Researcher: A phenylalanine in a glutamate-rich loop marks this site on our target, the Activator of Hsp90 ATPase homologue 1/2-like C-terminal domain-containing protein from Halobacteria.

The target sequence is: MTDDNSGRELTINSEQNDSRSVTVSRIIEASPERVYEAFLDPDELAQWLPPTGFSAEVHHLEPEEGGTYRMTFTGETEEFAEYGSTFGGTYLELVPGERIVYTDEFETDDPEMAGETTVTVTFESVSEGTEVIVRHEGFPEAVPPSDANEGWIDSLENLADIVQEAEL

The starting minibinder, 81 residues long, is: RNYNLLVWRFVARFRPLLRRLRRSGNMDAIRALFRAFRRIIEGGDPDITVEDLRRMGATGVTDEELEEFIRRVRELYEAAR

Folding the sequences together gives this model.
Amino acid sequence: MTDDNSGRELTINSEQNDSRSVTVSRIIEASPERVYEAFLDPDELAQWLPPTGFSAEVHHLEPEEGGTYRMTFTGETEEFAEYGSTFGGTYLELVPGERIVYTDEFETDDPEMAGETTVTVTFESVSEGTEVIVRHEGFPEAVPPSDANEGWIDSLENLADIVQEAEL
Amino acid sequence: RNYNLLVWRFVARFRPLLRRLRRSGNMDAIRALFRAFRRIIEGGDPDITVEDLRRMGATGVTDEELEEFIRRVRELYEAAR
């Protein structure tokens, strides 16, 4: 059976209606262990997480329960070089190849963007590889869940690209 | 003015176009769109045109896409006022 969802957004389940949360999923043609590792490798994370036009610097990433991470997105071009965001959080649960739960919060003086969110990532083995399911919840009112939905769609497509390249 | 929120909404709203341009290696068009976004949001430039975008390097994007880009970025600016 051929998995047709490579690069396609239409297979993604997203919900914006109940708890200021989104759920995005994508099937990636790699093992759950390989995809899990890409979430916790700072060099790979910096390649796939930032949206188009931004680069990422991972200041630290401590992949253990109770460990923290901190990273900054910065515009890649001169036009956007002064735009960017720093954020970080705490890993609450790490089950290799199965699940990652962590918190995320912008470092900001803007009360409209302030507040802790929670990300739950599950990795489910399927015949085509791994179904990666991201649930991100707790968005402040100024952050429309639809924008977060679009961000995760972009990031998961990037993740698929680098995971397939790394296996070659 | 808080431009960071506008930037994130911009990236989200134009994801299909930006991703297509990146996949084709057309960074000149991406830079042109970013420059136009900045001129509209920071300067309120009401006169930017499709021709201006092409002169900035927005090749490989249809006139219809550039017209919609300008309109939607202006909507973001007005909503944030």

How do they meet?

Modeller: All the structures and outcomes here are computed predictions, untested by experiment. The binder's first two helices surround that phenylalanine, Phe80. Helix 1 also covers the target's Pro51, Phe54 and Tyr83, while arginines on both helices meet acidic side chains.

Researcher: If we make Arg31Gln in the binder, do we lose affinity?

Modeller: Yes, predicted affinity falls. Arg31, on helix 2, lies against the target's Thr77 and Glu79, which glutamine only grazes. A long, positive side chain probably suits this acidic loop better. The starting design remains the current lead.

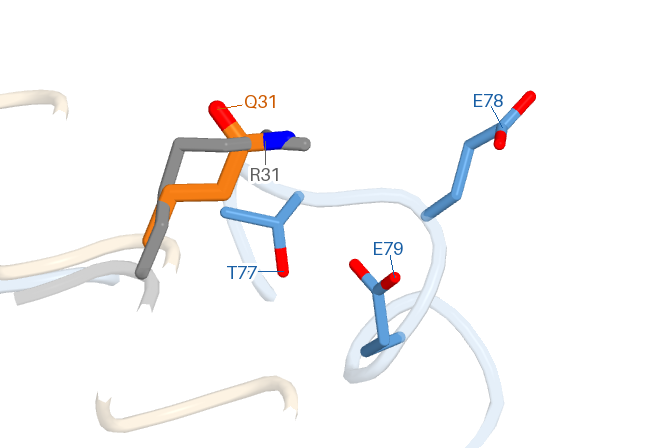
Arg31Gln is shown with the old side chain gray, the new one orange, and target residues Thr77, Glu78 and Glu79 blue. Only one of the repeated predictions is pictured each time, with dashes for its possible hydrogen bonds; the discussion ignores those that don't recur across predictions.

Researcher: Judge Arg9Ser + Val11Leu: does binding drop?

Modeller: No, modelled binding climbs. On helix 1, Arg9 hardly reaches the target's Asp147, whereas serine hydrogen-bonds to it. Leu11 keeps valine's contacts with target Pro51 and Phe54 and may fill that hydrophobic patch better. Neither mutation can be credited separately, and both enter the current lead.

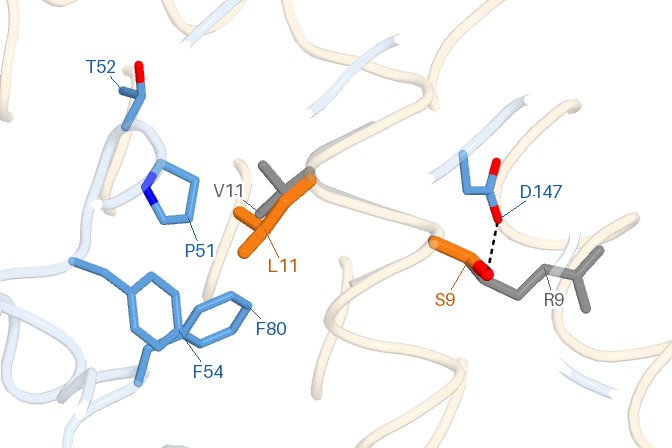
Arg9Ser + Val11Leu is shown with target Pro51, Thr52, Phe54, Phe80 and Asp147.

Researcher: What is the expected outcome of Leu18Tyr + Phe34Ile?

Modeller: Probably greatly diminished binding. In the current lead, Leu18 on helix 1 touches target Thr52, and Phe34 on helix 2 rests against target Gly53, Glu79 and Phe80. The variant cannot be placed reliably on the target, so there are no new contacts to explain the loss.

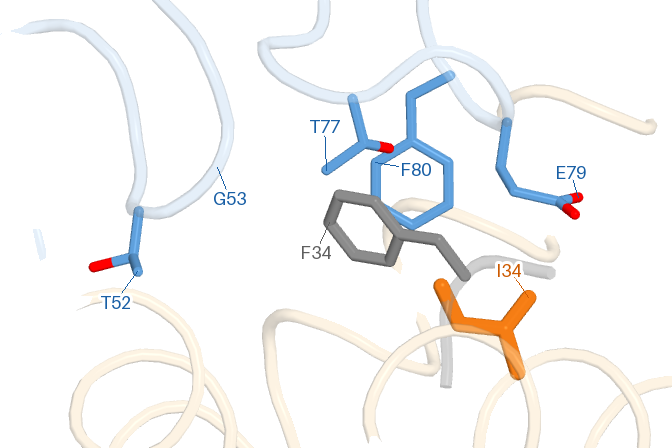
Phe34Ile is shown with target Thr52, Gly53, Thr77, Glu79 and Phe80.

Researcher: Does Leu18Tyr + Phe34Tyr gain or lose affinity against the current lead?

Modeller: It is predicted to lose a great deal. Its placement is again uncertain, even with an aromatic ring kept at binder position 34. Both rounds share Leu18Tyr, but neither isolates it, and neither pair is kept.

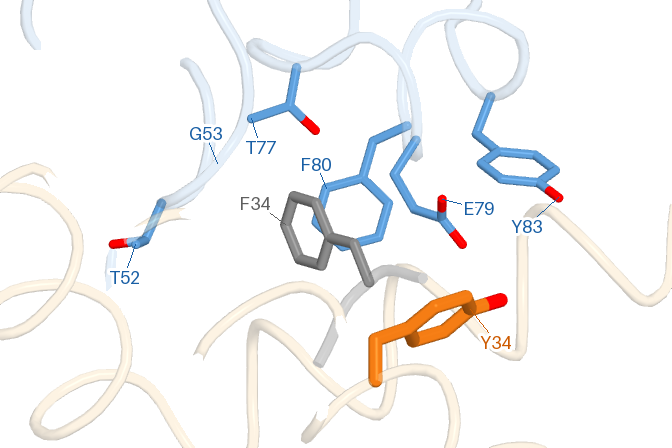
Phe34Tyr is shown with target Thr52, Gly53, Thr77, Glu79, Phe80 and Tyr83.

Researcher: If we make Asn2Tyr, do we lose affinity?

Modeller: Yes, computed affinity falls sharply. Asn2, in the loop before helix 1, hydrogen-bonds to target Asp110, which tyrosine merely brushes. The small amide probably offers a donor at a distance the bulky ring cannot match.

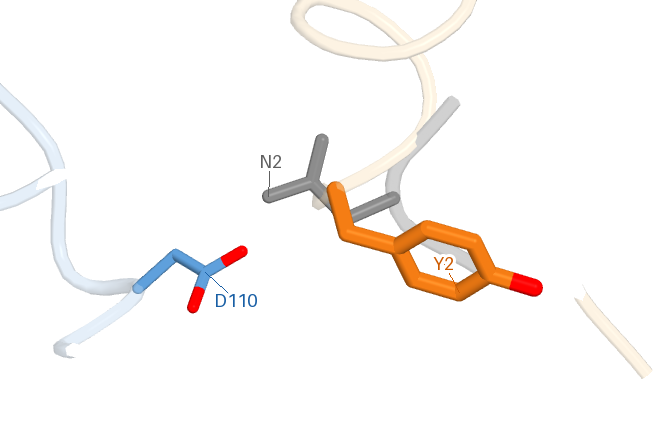
Asn2Tyr is shown with target Asp110.

Researcher: Judge Asn4Gln: does binding drop?

Modeller: No, it climbs in the prediction. In the current lead, Asn4 on helix 1 touches only target Met113. Glutamine keeps that contact, adds target Tyr83 and Gly84, and restores a hydrogen bond to the Gly84 backbone seen in the starting design. Its extra methylene plausibly supplies the reach. Binder Trp8 also settles against Gly84, and binder Arg13 against target Asp147. The mutation joins the current lead.

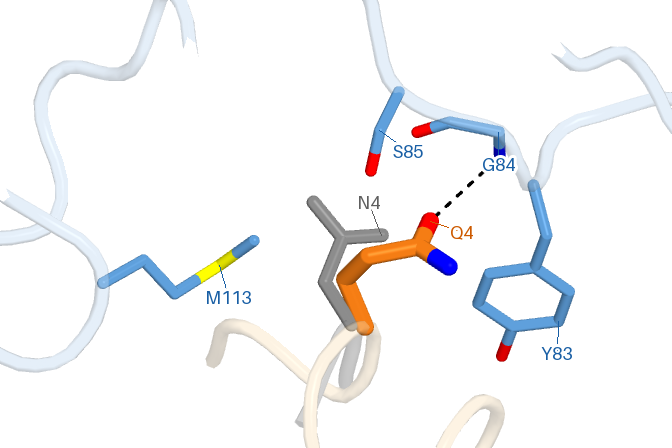
Asn4Gln is shown with target Tyr83, Gly84, Ser85 and Met113.

Researcher: What should we expect from Tyr3Arg + Arg38Lys?

Modeller: Probably unchanged binding. Arg3 on helix 1 leans on target Tyr83 as tyrosine does. Lys38 on helix 2 gives up arginine's contacts with target Phe80 and Tyr83, but keeps the hydrogen bond to the Glu79 backbone and the salt bridge to Glu82, which may be enough. The pair is not carried forward.

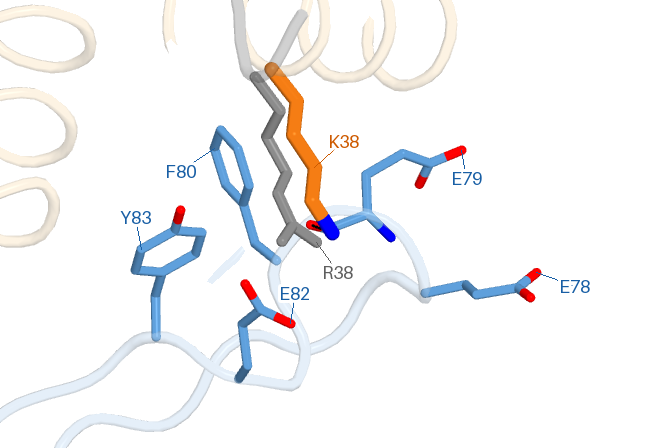
Arg38Lys is shown with target Glu78, Glu79, Phe80, Glu82 and Tyr83.

Researcher: Explain whether Val7Leu + Arg22Asn gains or loses affinity.

Modeller: It loses heavily in predicted affinity. Both positions are on helix 1. Val7 nestles among target Phe54, Phe80 and Tyr83, and leucine loses Phe80. Asn22 still touches target Thr52 but lacks arginine's salt bridge to Glu76. Poorer fit, lost charge or both could be responsible.

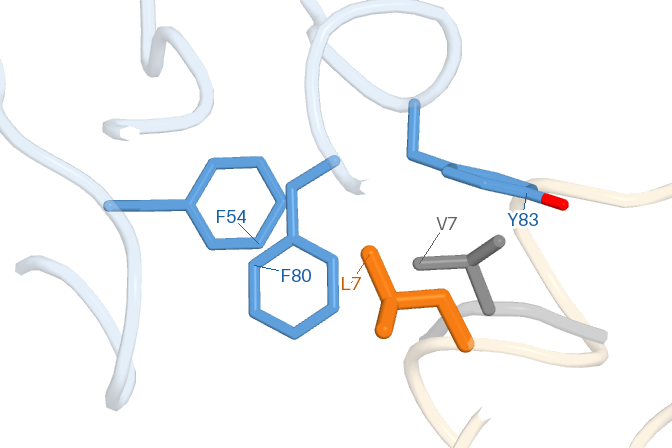
Val7Leu is shown with target Phe54, Phe80 and Tyr83.

Researcher: If we make Arg13Ser, do we lose affinity?

Modeller: No, modelled affinity is about the same. Arg13 on helix 1 forms a salt bridge with target Asp147, while serine makes no lasting contact. That bridge seems dispensable, perhaps because binder Ser9 and Ala12 also meet Asp147. The current lead keeps Arg13.

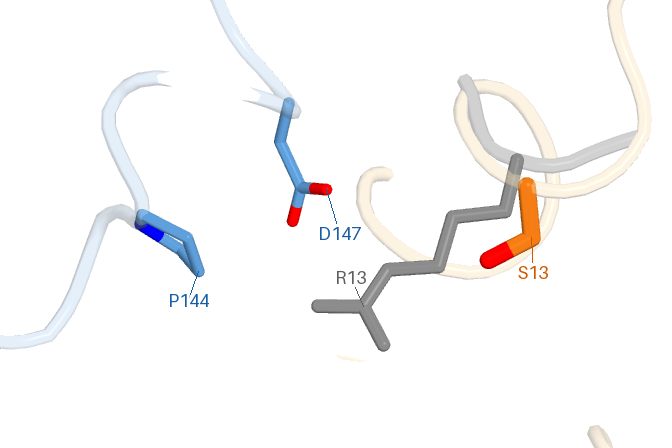
Arg13Ser is shown with target Pro144 and Asp147.

Researcher: Judge Leu5Ile: does binding drop?

Modeller: Yes, predicted binding drops. Leu5 on helix 1 lies against target Glu112 and Met113, and isoleucine trades Glu112 for Ala142. Binder Gln4 also loses Met113, and binder Trp8 loses target Gly84. Branching nearer the backbone may shift how this end of the helix sits.

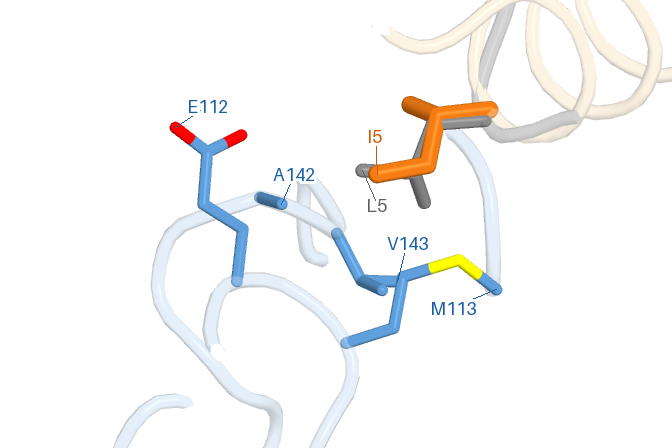
Leu5Ile is shown with target Glu112, Met113, Ala142 and Val143.

Researcher: What is the expected outcome of Tyr3Arg + Pro46Glu?

Modeller: Probably little change in binding. Arginine again preserves the contact with target Tyr83, and binder position 46, in a loop, has no stable target contact with either side chain. The current lead stays as it is.

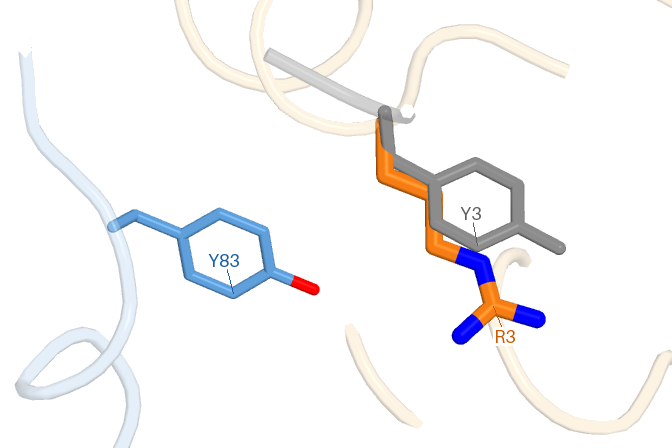
Tyr3Arg is shown with target Tyr83.

Researcher: Does Gln4Thr + Glu42Met gain or lose affinity?

Modeller: It is computed to lose a lot. Threonine retains target Met113 but loses Tyr83, Gly84 and the backbone hydrogen bond, consistent with binder position 4 needing reach. On helix 2, methionine removes Glu42's possible repulsion with target Glu82, but also its hydrogen bond to Tyr83. This round cannot separate the effects.

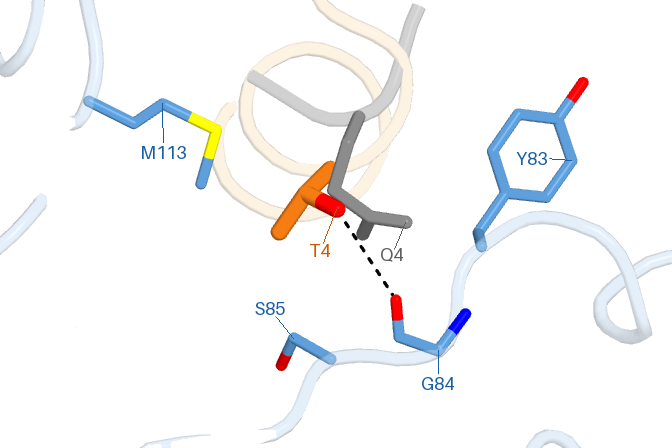
Gln4Thr is shown with target Tyr83, Gly84, Ser85 and Met113.

Researcher: If we make Arg23Phe, do we lose affinity?

Modeller: Yes, expected affinity falls steeply. Arg23 on helix 1 forms a salt bridge with target Asp161, while phenylalanine finds no steady partner. Distant contacts also go, including binder Phe10 with target Phe80, so the charge pair may help position the whole helix.

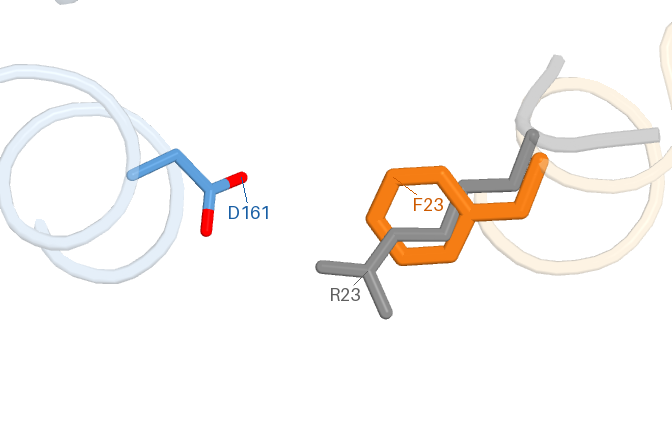
Arg23Phe is shown with target Asp161.

Researcher: Judge Phe34Tyr on its own: does binding drop?

Modeller: Yes, modelled binding drops a long way. Tyrosine still meets target Glu79 and Phe80 but loses Gly53, suggesting there is little room for its hydroxyl. This mutation alone could therefore account for the loss with Leu18Tyr + Phe34Tyr, leaving the effect of Leu18Tyr unknown.

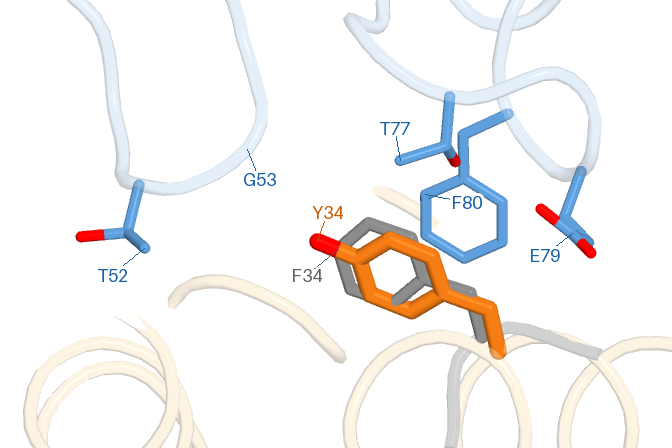
Phe34Tyr is shown with target Thr52, Gly53, Thr77, Glu79 and Phe80.

Researcher: What should we expect from Asn2Thr + Arg13Glu?

Modeller: Probably diminished binding. The hydrogen bond to target Asp110 and the salt bridge to target Asp147 both disappear. Since serine is tolerated at binder position 13, losing Asn2 is a plausible cause, although glutamate might also be repelled by Asp147.

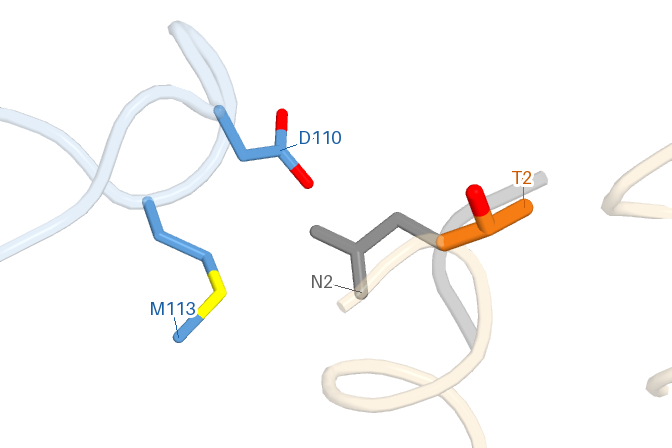
Asn2Thr is shown with target Asp110 and Met113.

Researcher: Explain whether Arg15Gly gains or loses affinity.

Modeller: Neither; predicted affinity is roughly conserved. Arg15 on helix 1 forms salt bridges with target Glu150 and Glu157 and touches Ile153 and Asp154. Glycine only skims Asp154, and binder Arg19 loses its bridges to target Glu157 and Asp161. The contacts do not explain this tolerance, and the mutation is not adopted.

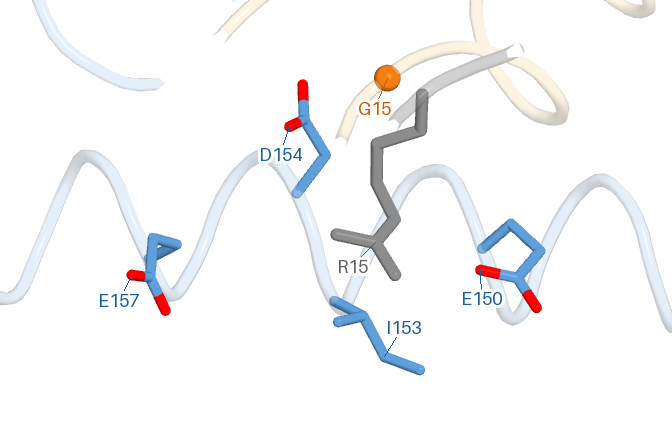
Arg15Gly is shown with target Glu150, Ile153, Asp154 and Glu157.

Researcher: Which design comes out best overall?

Modeller: The one carrying Asn4Gln + Arg9Ser + Val11Leu. It is predicted to bind far better than the start, with a confidently modelled interface.

Its sequence is: RNYQLLVWSFLARFRPLLRRLRRSGNMDAIRALFRAFRRIIEGGDPDITVEDLRRMGATGVTDEELEEFIRRVRELYEAAR

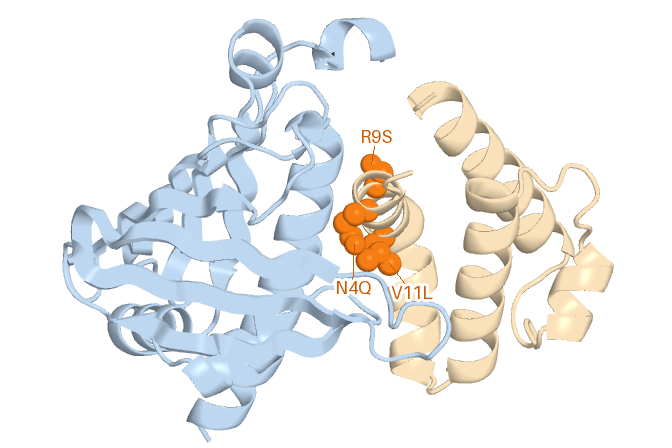
The final complex shows the target in pale blue and the binder in pale orange, with Gln4, Ser9 and Leu11 as orange spheres.

Researcher: So what does this target want from a binder?

Modeller: The predictions favor a closely fitted hydrophobic center, with binder Val7, Trp8, Phe10, Leu11, Phe34 and Phe37 covering the patch around target Phe54 and Phe80. Beside it, they favor hydrogen-bonding side chains of suitable length: binder Asn2 for target Asp110 and binder Gln4 for the target's Gly84 backbone, with Leu5 alongside on the binder. Binder Ser9 and Leu11 are supported only as a pair.

At the acidic rim, they favor binder Arg23 facing target Asp161 and binder Arg31 facing target Glu79. Not every salt bridge matters equally, since binder positions 13 and 15 tolerate losing theirs. Positions 3 and 38 also accept the substitutions tried.

The predictions argue against neutral replacements like those at binder positions 23 and 31, and against losing the hydrogen bond at 2 or shortening position 4. Even conservative swaps near the center deserve caution, as Leu5Ile and especially Phe34Tyr lower predicted binding.